Side-chain changes in a nanobody against an L-asparaginase domain protein

A tryptophan on a helix, beside a stretch of beta strand, is the landmark of our site. The target is an L-asparaginase N-terminal domain-containing protein, and the binder is a nanobody.

Target sequence: MDKSHRSQSFSAIENSHGEERDEKLKQDDDQSRAIMLIQTGGTIDKDYPRSIGGYAFEIGSSAAQSILERMNLAMPVEYGSVFRKDSQEINDWDRELLSQVCQASTQSRILITHGTDSMIDTAAYLAKKRLPKTIILTGAFRPEKFKDSDADFNVGVAIGALQTIQIHDVFVAMNGRVYWWNEVTRNQETGQFICKLK

Starting nanobody: QGQLVESGGGLVQPGGSLRLSCADAGDFFSLLDKAWYRQAPGKERELVARITKDGSTNYADFVKGRFTISRDNAKSTLYLQMNSLKPEDTAMYYCARLWSATGKTSIVYWGQGTRVTVSA

Predicted structure:
């Protein structure tokens, strides 16, 4: 067993200061369903410029975090950002860092928001690491800030899939389906995520 | 790829000095907080020092004043200058990548370690 098995987090020694036993059991049950949401960027996170005189949408804070925080979810969700990049800018060093963050997560259920252009490449990279995690990548073709964005829909599909999939593997949730990482491709004309032909 | 390589350990007399180095070959070095941990035989790993991506530092009480953590982002290298070494500083010293989510800091990767032995 390697050292990653023993030292995955900074968690302090936890003291129970008069908490009821039932509350600890409820917290343990919630943690079995807990989700780590990781931002990497992409169109889903594009927002109005922050600076005076700005003229282009910039990748800002996690849109998926904003969506989920207003939903009164039935499970805990932790939020973090590894980077804020368009998927065209993501390289294999970035993917390696992302895999290390996934490995170190105490949650077994991970949602990653990612730009669409290289999402399948990142899914494949993570899958080859054989992490003991259920990982779903999603994103959006239109920024969450747009009324007609696909962001809310895709995040909802991903959350539902994370709560029902029983195996550790990597999936892509786009266009109303949840694909295995190795069974998804892009339509060259429309950009739609589709199942690979068999 | 993505490995951390510690160096600079060795045998030193009490009161002596060593400088540990940690090469981190990732493009992401400047995006991460970094830390040194140590583990003496039969003990748990313990934080020695940490440095944030913006250069802020924190030290464990037992090493305050004797050790200095620093980083060189251009060389993707983390350092620990250890002065006034004591026999109780004998341990394996590990470089670590840190990441924080929702106010929790996690160790996302460890190096293989470099041994420091302080004895007469």
């Amino acid at each position: 067993m390697d050292k990653s098995h023993r030292s995955q987090s900074f968690s302090a020694i936890e003291n129970s200061h008069g908490e009821e036993r039932d509350e600890k059991l409820k917290q343990d049950d919630d943690q079995s369903r807990a989700i780590m949401l990781i931002q990497t960027g992409g169109t889903i996170d594009k927002d109005y410029p922050r600076s005076i005189g700005g003229y282009a949408f910039e990748i800002g804070s996690s849109a998926a975090q904003s969506i989920l925080e207003r939903m009164n979810l039935a499970m805990p969700v932790e939020y973090g950002s590894v980077f804020r990049k368009d998927s065209q800018e993501i390289n294999d060093w970035d993917r390696e860092l992302l895999s290390q963050v996934c490995q170190a997560s105490t949650q077994s259920r991970i949602l990653i928001t990612h730009g669409t252009d290289s999402m399948i490449d990142t899914a494949a990279y993570l899958a080859k690491k054989r992490l003991p995690k259920t990982i779903i990548l999603t994103g959006a073709f239109r920024p969450e800030k747009f009324k007609d964005s696909d962001a809310d829909f895709n995040v909802g599909v991903a959350i539902g899939a994370l709560q029902t999939i029983q195996i550790h593997d990597v999936f892509v949730a786009m266009n109303g389906r949840v694909y295995w990482w190795n069974e998804v491709t892009r339509n060259q004309e429309t950009g739609q995520f589709i199942c690979k032909l068999k | 790829q993505g490995q951390l390589v510690e160096s600079g350990g060795g045998l030193v007399q009490p009161g002596g000095s060593l400088r540990l180095s940690c090469a981190d070959a990732g493009d992401f070095f400047s995006l991460l907080d970094k830390a040194w941990y140590r583990q003496a035989p039969g003990k748990e790993r313990e934080l020695v020092a940490r440095i944030t991506k913006d250069g802020s530092t924190n030290y464990a009480d037992f090493v305050k004043g004797r050790f200095t953590i620093s980083r060189d982002n251009a060389k993707s290298t983390l350092y620990l200058q250890m002065n006034s070494l004591k026999p109780e500083d004998t341990a394996m010293y590990y470089c670590a990548r840190l990441w924080s989510a929702t106010g929790k800091t996690s160790i996302v990767y460890w190096g293989q370690g470099t041994r420091v032995t302080v004895s007469a």

Every structure and binding outcome here is computed, with nothing measured at the bench. Numbering runs sequentially along each chain, without an antibody scheme. All mutations are in the nanobody, and we compare each variant with the parent, the best design so far.

We begin with threonine 102 to glutamine, and predicted binding is far weaker than the parent's. In CDR3, Thr102 rests against target Glu78 and makes a backbone-to-backbone hydrogen bond with target Tyr79. With glutamine, no reliable binding mode emerges. Threonine's branched side chain may favor the extended backbone this pairing needs.

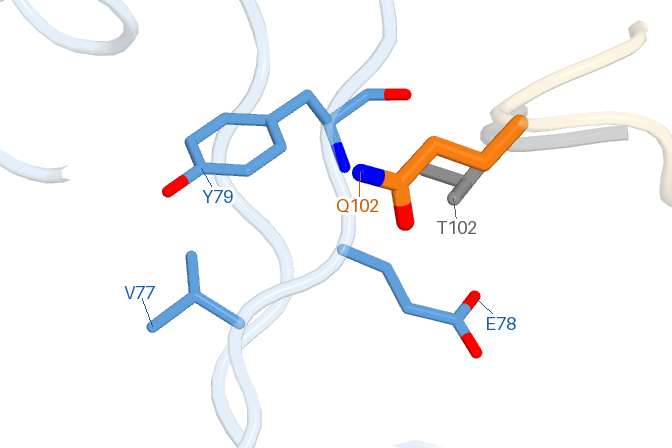
Threonine 102 (gray) to glutamine (orange), with target Val77, Glu78 and Tyr79 in blue. In every panel, a dashed line is a polar contact in that particular model; some don't hold up in repeat predictions, and the text doesn't count them.

With aspartate 27 changed to tyrosine, we expect an equivalent binder. This CDR1 aspartate only grazes target Asn91. In a shifted pose, tyrosine lies against target Trp93 and Asp94 and hydrogen bonds to Lys85 and Asp94. The added contacts bring no evident benefit, so we keep aspartate.

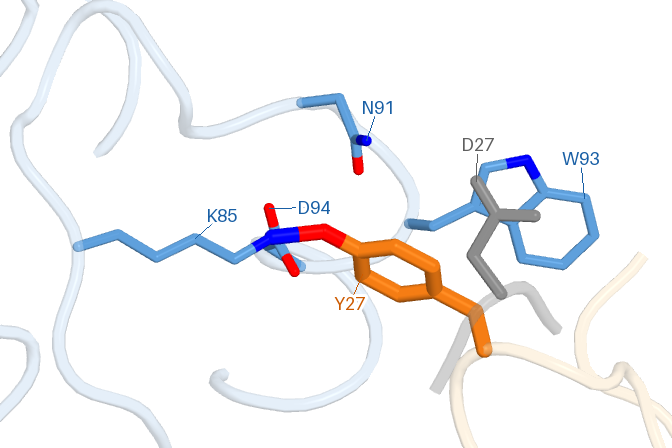
Aspartate 27 to tyrosine, with target Lys85, Asn91, Trp93 and Asp94.

Mutate tyrosine 109 to asparagine and you get a decline in predicted binding. The CDR3 tyrosine leans on target Gln100, while the variant cannot be placed with confidence. A small polar amide probably covers this part of the helix less well.

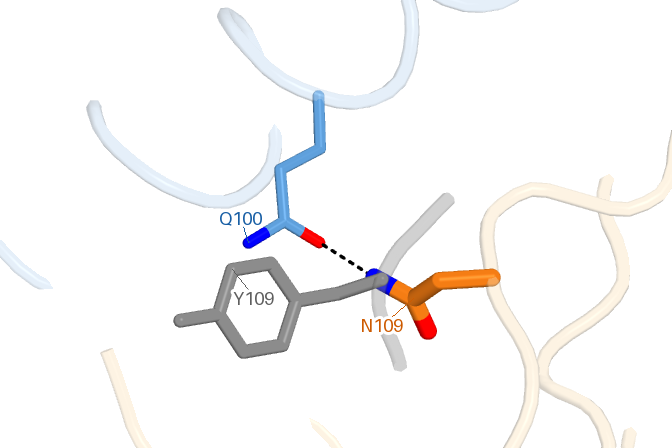
Tyrosine 109 to asparagine, with target Gln100.

After valine 108 to isoleucine, computed affinity improves. Both side chains reach from CDR3 to target Gln100, Val101 and Ala104. With the partners unchanged, the extra carbon presumably fills this largely nonpolar patch more snugly. This variant becomes the parent.

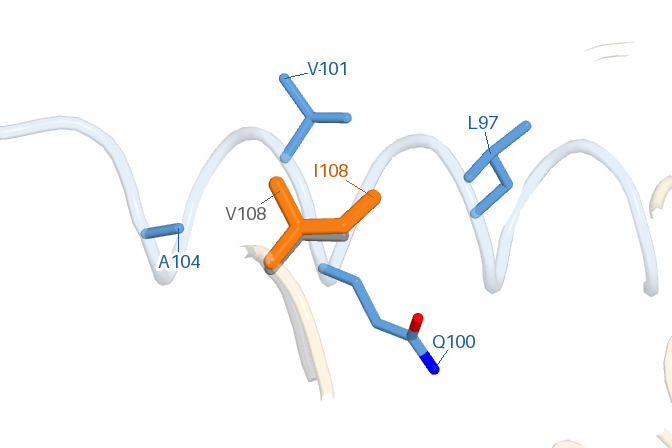
Valine 108 to isoleucine, with target Leu97, Gln100, Val101 and Ala104.

Serine 106 to glutamine, set against that parent, is modelled as equivalent. The CDR3 serine has no lasting target contact, and glutamine merely brushes target Met36, Ala104, Ser105 and Thr106, apparently too lightly to matter. Serine stays.

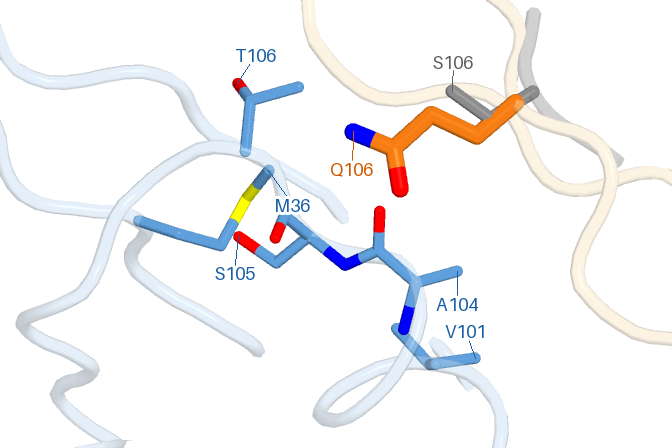
Serine 106 to glutamine, with target Met36, Ala104, Ser105 and Thr106.

With tryptophan 99 changed to histidine, the prediction is a far inferior binder. This CDR3 tryptophan spans target Met36, Gly80, Ser81, Val82 and Val101, and hydrogen bonds to the Ser81 backbone. Histidine yields no dependable pose. It can also donate a hydrogen bond, but its ring is probably too small to bridge strands and helix.

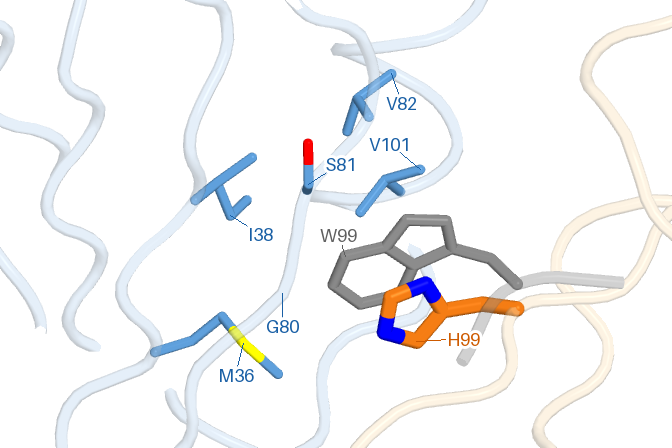
Tryptophan 99 to histidine, overlaid on the parent's pose, with target Met36, Ser81, Val82 and Val101.

Take leucine 32 to tyrosine and modelled binding falls steeply. Leucine, in CDR1, makes a hydrophobic contact with target Leu97, whereas the variant finds no convincing fit. A long, rigid ring with a polar tip may be hard to accommodate here.

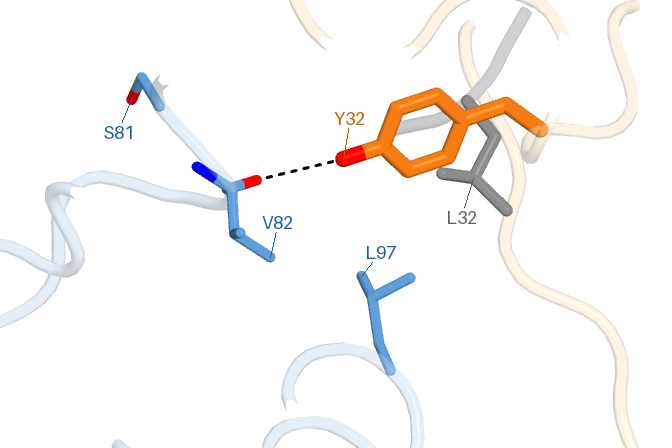
Leucine 32 to tyrosine, with target Ser81, Val82 and Leu97.

Now we combine serine 106 to glycine, isoleucine 107 to valine and isoleucine 108 to valine. Predicted affinity is greatly reduced. Of these CDR3 residues, only Ile108 has substantial contacts in the parent, with target Gln100, Val101 and Ala104, and the variant's placement is uncertain. Valine 108 undoes an earlier gain and glycine may loosen the loop, but this variant cannot apportion the loss.

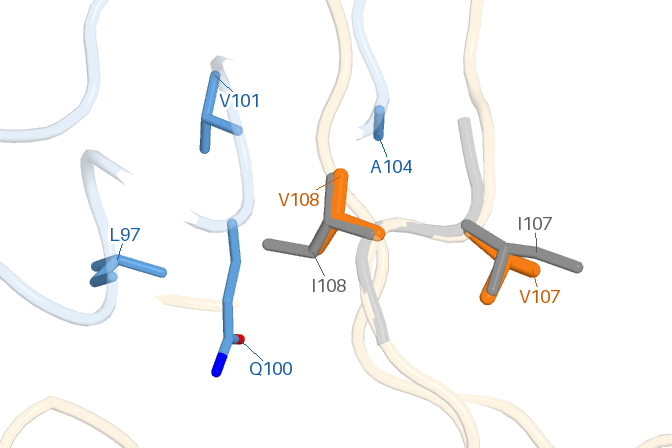
Isoleucines 107 and 108 to valine, overlaid on the parent's pose, with target Leu97, Gln100, Val101 and Ala104.

Isoleucine 107 to tyrosine is computed to bind far more weakly than the parent. Isoleucine only skims target Ala104, so lost contact hardly explains why the variant has no trustworthy pose. Perhaps the large ring crowds the helix or disturbs CDR3.

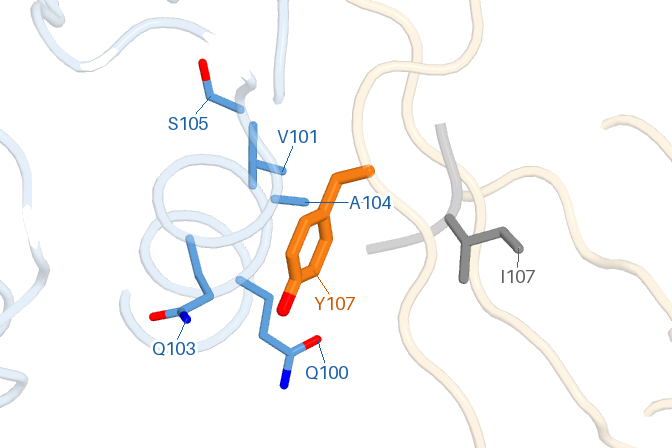
Isoleucine 107 to tyrosine, overlaid on the parent's pose, with target Gln100, Gln103 and Ala104.

With tryptophan 99 mutated to methionine, we expect a much poorer binder. No clear binding mode remains. Methionine is hydrophobic, but lacks both the broad ring and the hydrogen bond donor for target Ser81, suggesting that greasiness alone is insufficient.

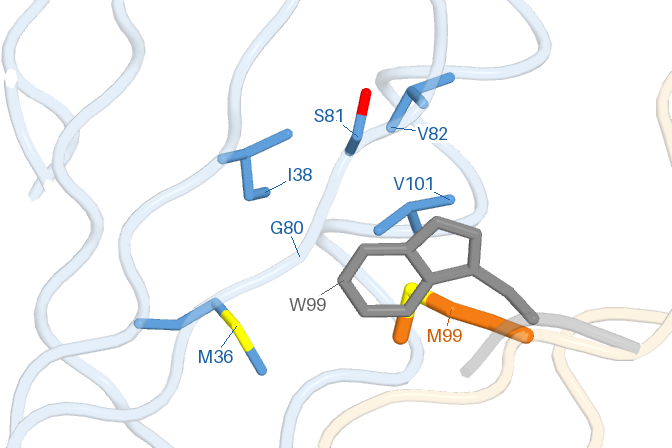
Tryptophan 99 to methionine, overlaid on the parent's pose, with target Met36, Ser81, Val82 and Val101.

Introduce isoleucine 107 to valine alone and predicted binding improves. Either residue just grazes target Ala104, so the contacts leave the gain unexplained. The triple mutant's loss now seems to lie with its other mutations, or with the combination. We carry Val107 forward alongside Ile108.

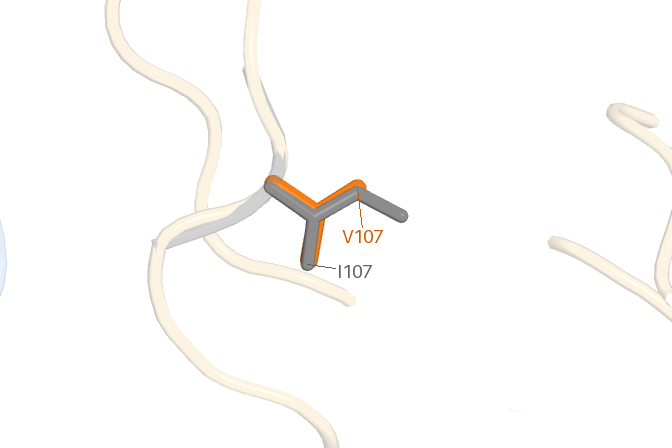
Isoleucine 107 to valine, with no target residue near enough to be drawn.

After phenylalanine 28 to valine, alanine 101 to phenylalanine and tyrosine 109 to leucine together, computed affinity is improved. Val28, in CDR1, retains target Trp93 and Leu97. In CDR3, Leu109 retains target Gln100, while Phe101 keeps target Met36 and adds Glu78. The pose shifts, bringing binder Asp27 near the likewise negative target Asp94. We cannot credit any single mutation, and all three enter the parent.

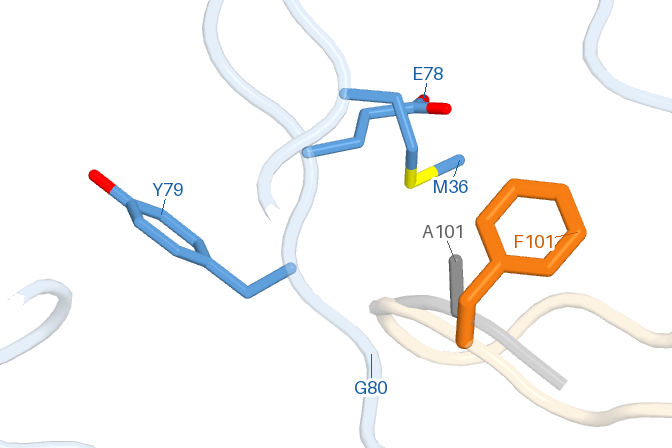
Alanine 101 to phenylalanine, with target Met36, Glu78, Tyr79 and Gly80.

Threonine 102 to glycine, against this parent, is far weaker in predicted binding. The complex becomes uncertain. Glycine has the backbone atoms to pair with target Tyr79, but no side chain to meet target Glu78, and its flexibility probably makes the pairing costlier.

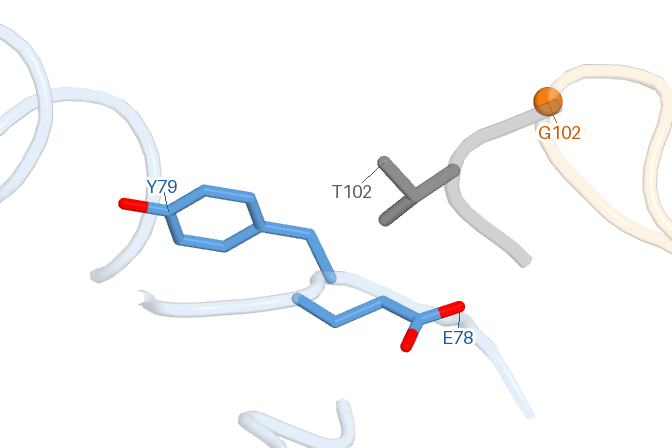
Threonine 102 to glycine, with target Glu78 and Tyr79.

With leucine 32 changed to methionine, the binder is modelled as inferior. Methionine still meets target Leu97, but its neighbors adjust. Binder Asp27 trades its hydrogen bond to target Asn91 for one to Trp93 and leaves Asp94, while binder Ala25 and Leu31 pick up target Trp93 and Leu97, respectively. These exchanges do not clearly explain the loss, though compact leucine may simply fit better.

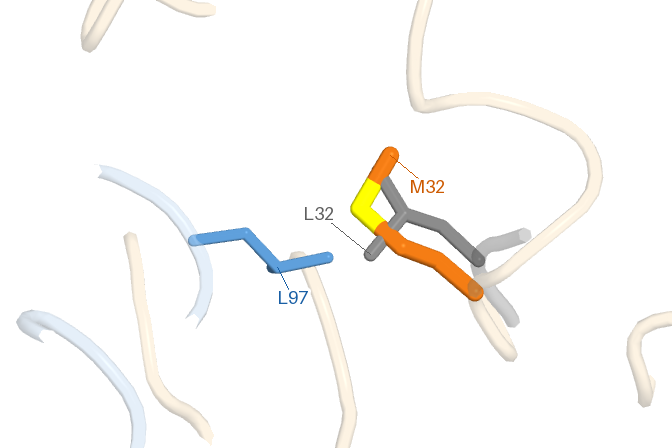
Leucine 32 to methionine, with target Leu97.

Mutate tryptophan 99 to leucine and you get a sharp decline in computed binding. Again no credible pose appears. Leucine cannot hydrogen bond through its side chain to target Ser81, and all three replacements point to a need for tryptophan's combination of breadth and a donor.

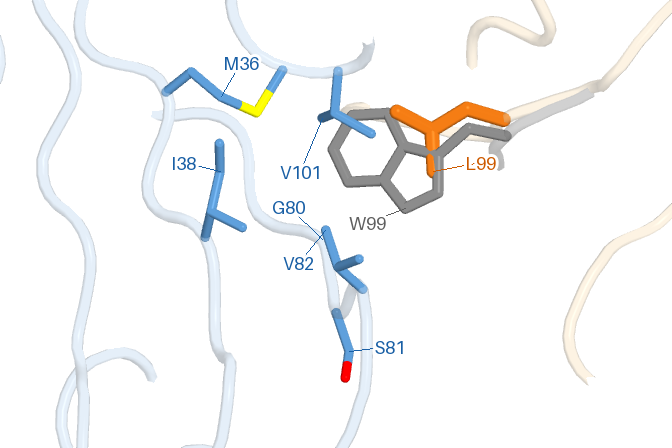
Tryptophan 99 to leucine, overlaid on the parent's pose, with target Met36, Ser81, Val82 and Val101.

Predicted affinity after leucine 31 to proline is reduced. In the parent, this CDR1 leucine sits against target Phe83, and proline loses that contact. Binder Asp27 also withdraws from target Asn91, Trp93 and Asp94. Binder Ala25 and Phe29 now touch target Trp93, and binder Gly2 gains a backbone hydrogen bond to target Gln100, without making up the difference. Proline may be reshaping the loop as well as removing hydrophobic surface.

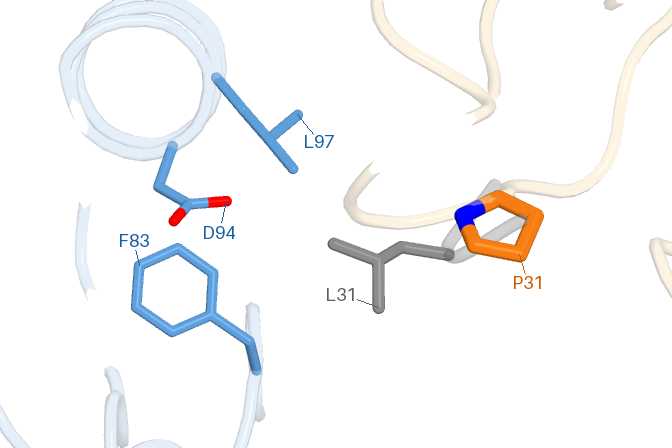
Leucine 31 to proline, with target Phe83, Asp94 and Leu97.

Threonine 102 to methionine is expected to bind far more weakly than the parent. The nanobody adopts a different pose, where residue 102 has left target Glu78 and Tyr79 and has no steady partner. Like glutamine and glycine, methionine lacks the beta branch that may support strand pairing.

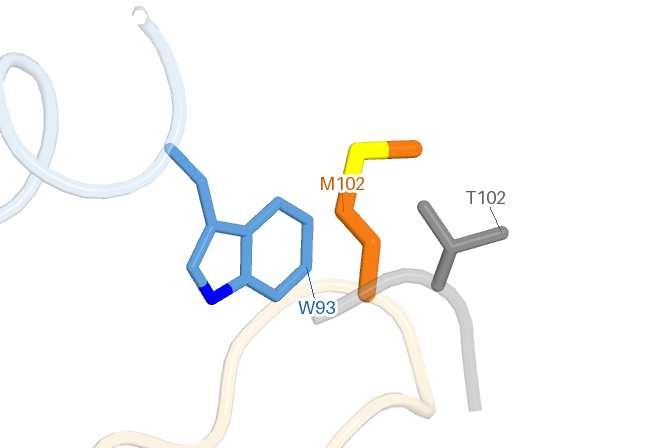
Threonine 102 to methionine, with the parent overlaid on the new pose and target Trp93 drawn.

With phenylalanine 101 changed to alanine, the prediction is a superior binder. Alanine gives up target Glu78 but keeps Met36, so the ring may have been an awkward neighbor for the acidic strand edge. The earlier three-mutation gain therefore probably came from Val28, Leu109 or both. We keep alanine.

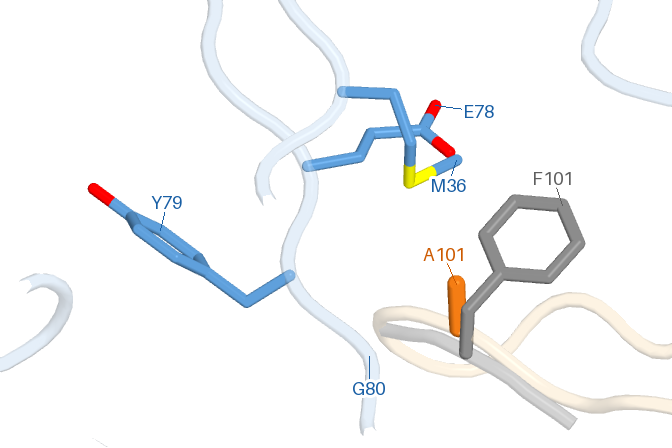
Phenylalanine 101 to alanine, with target Met36, Glu78, Tyr79 and Gly80.

That variant is our best overall, with a confidently modelled interface and far better predicted binding than the start. It carries phenylalanine 28 to valine, isoleucine 107 to valine, valine 108 to isoleucine and tyrosine 109 to leucine.

Final nanobody: QGQLVESGGGLVQPGGSLRLSCADAGDVFSLLDKAWYRQAPGKERELVARITKDGSTNYADFVKGRFTISRDNAKSTLYLQMNSLKPEDTAMYYCARLWSATGKTSVILWGQGTRVTVSA

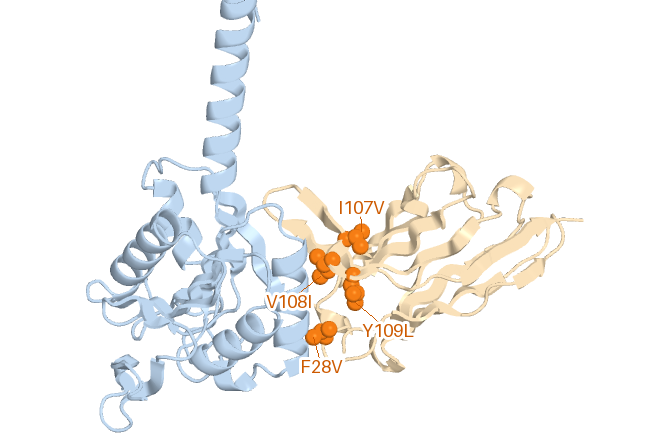
The final complex, with the target pale blue, the nanobody pale orange and side chains that differ from the start as orange spheres.

So what does this target want? Along its strands, the predictions favor binder Trp99 reaching across to the helix, a small alanine at 101 against target Met36, and Thr102 pairing with the backbone of target Tyr79. Binder Lys104 adds a salt bridge to target Glu78, though no variant tests it.

Along the helix, they favor aliphatic side chains: binder Val28 and Leu32 around target Trp93 and Leu97, and binder Ile108 and Leu109 around target Gln100, which also hydrogen bonds to binder Arg97. They also prefer binder Leu31 against target Phe83, and a compact valine at 107.

The predictions argue against shrinking binder residue 99, unbranched replacements at 102, aromatic rings at 32, 101 or 107, methionine at 32, proline at 31 and asparagine at 109. At this site, they appear to reward a close fit more than additional contacts.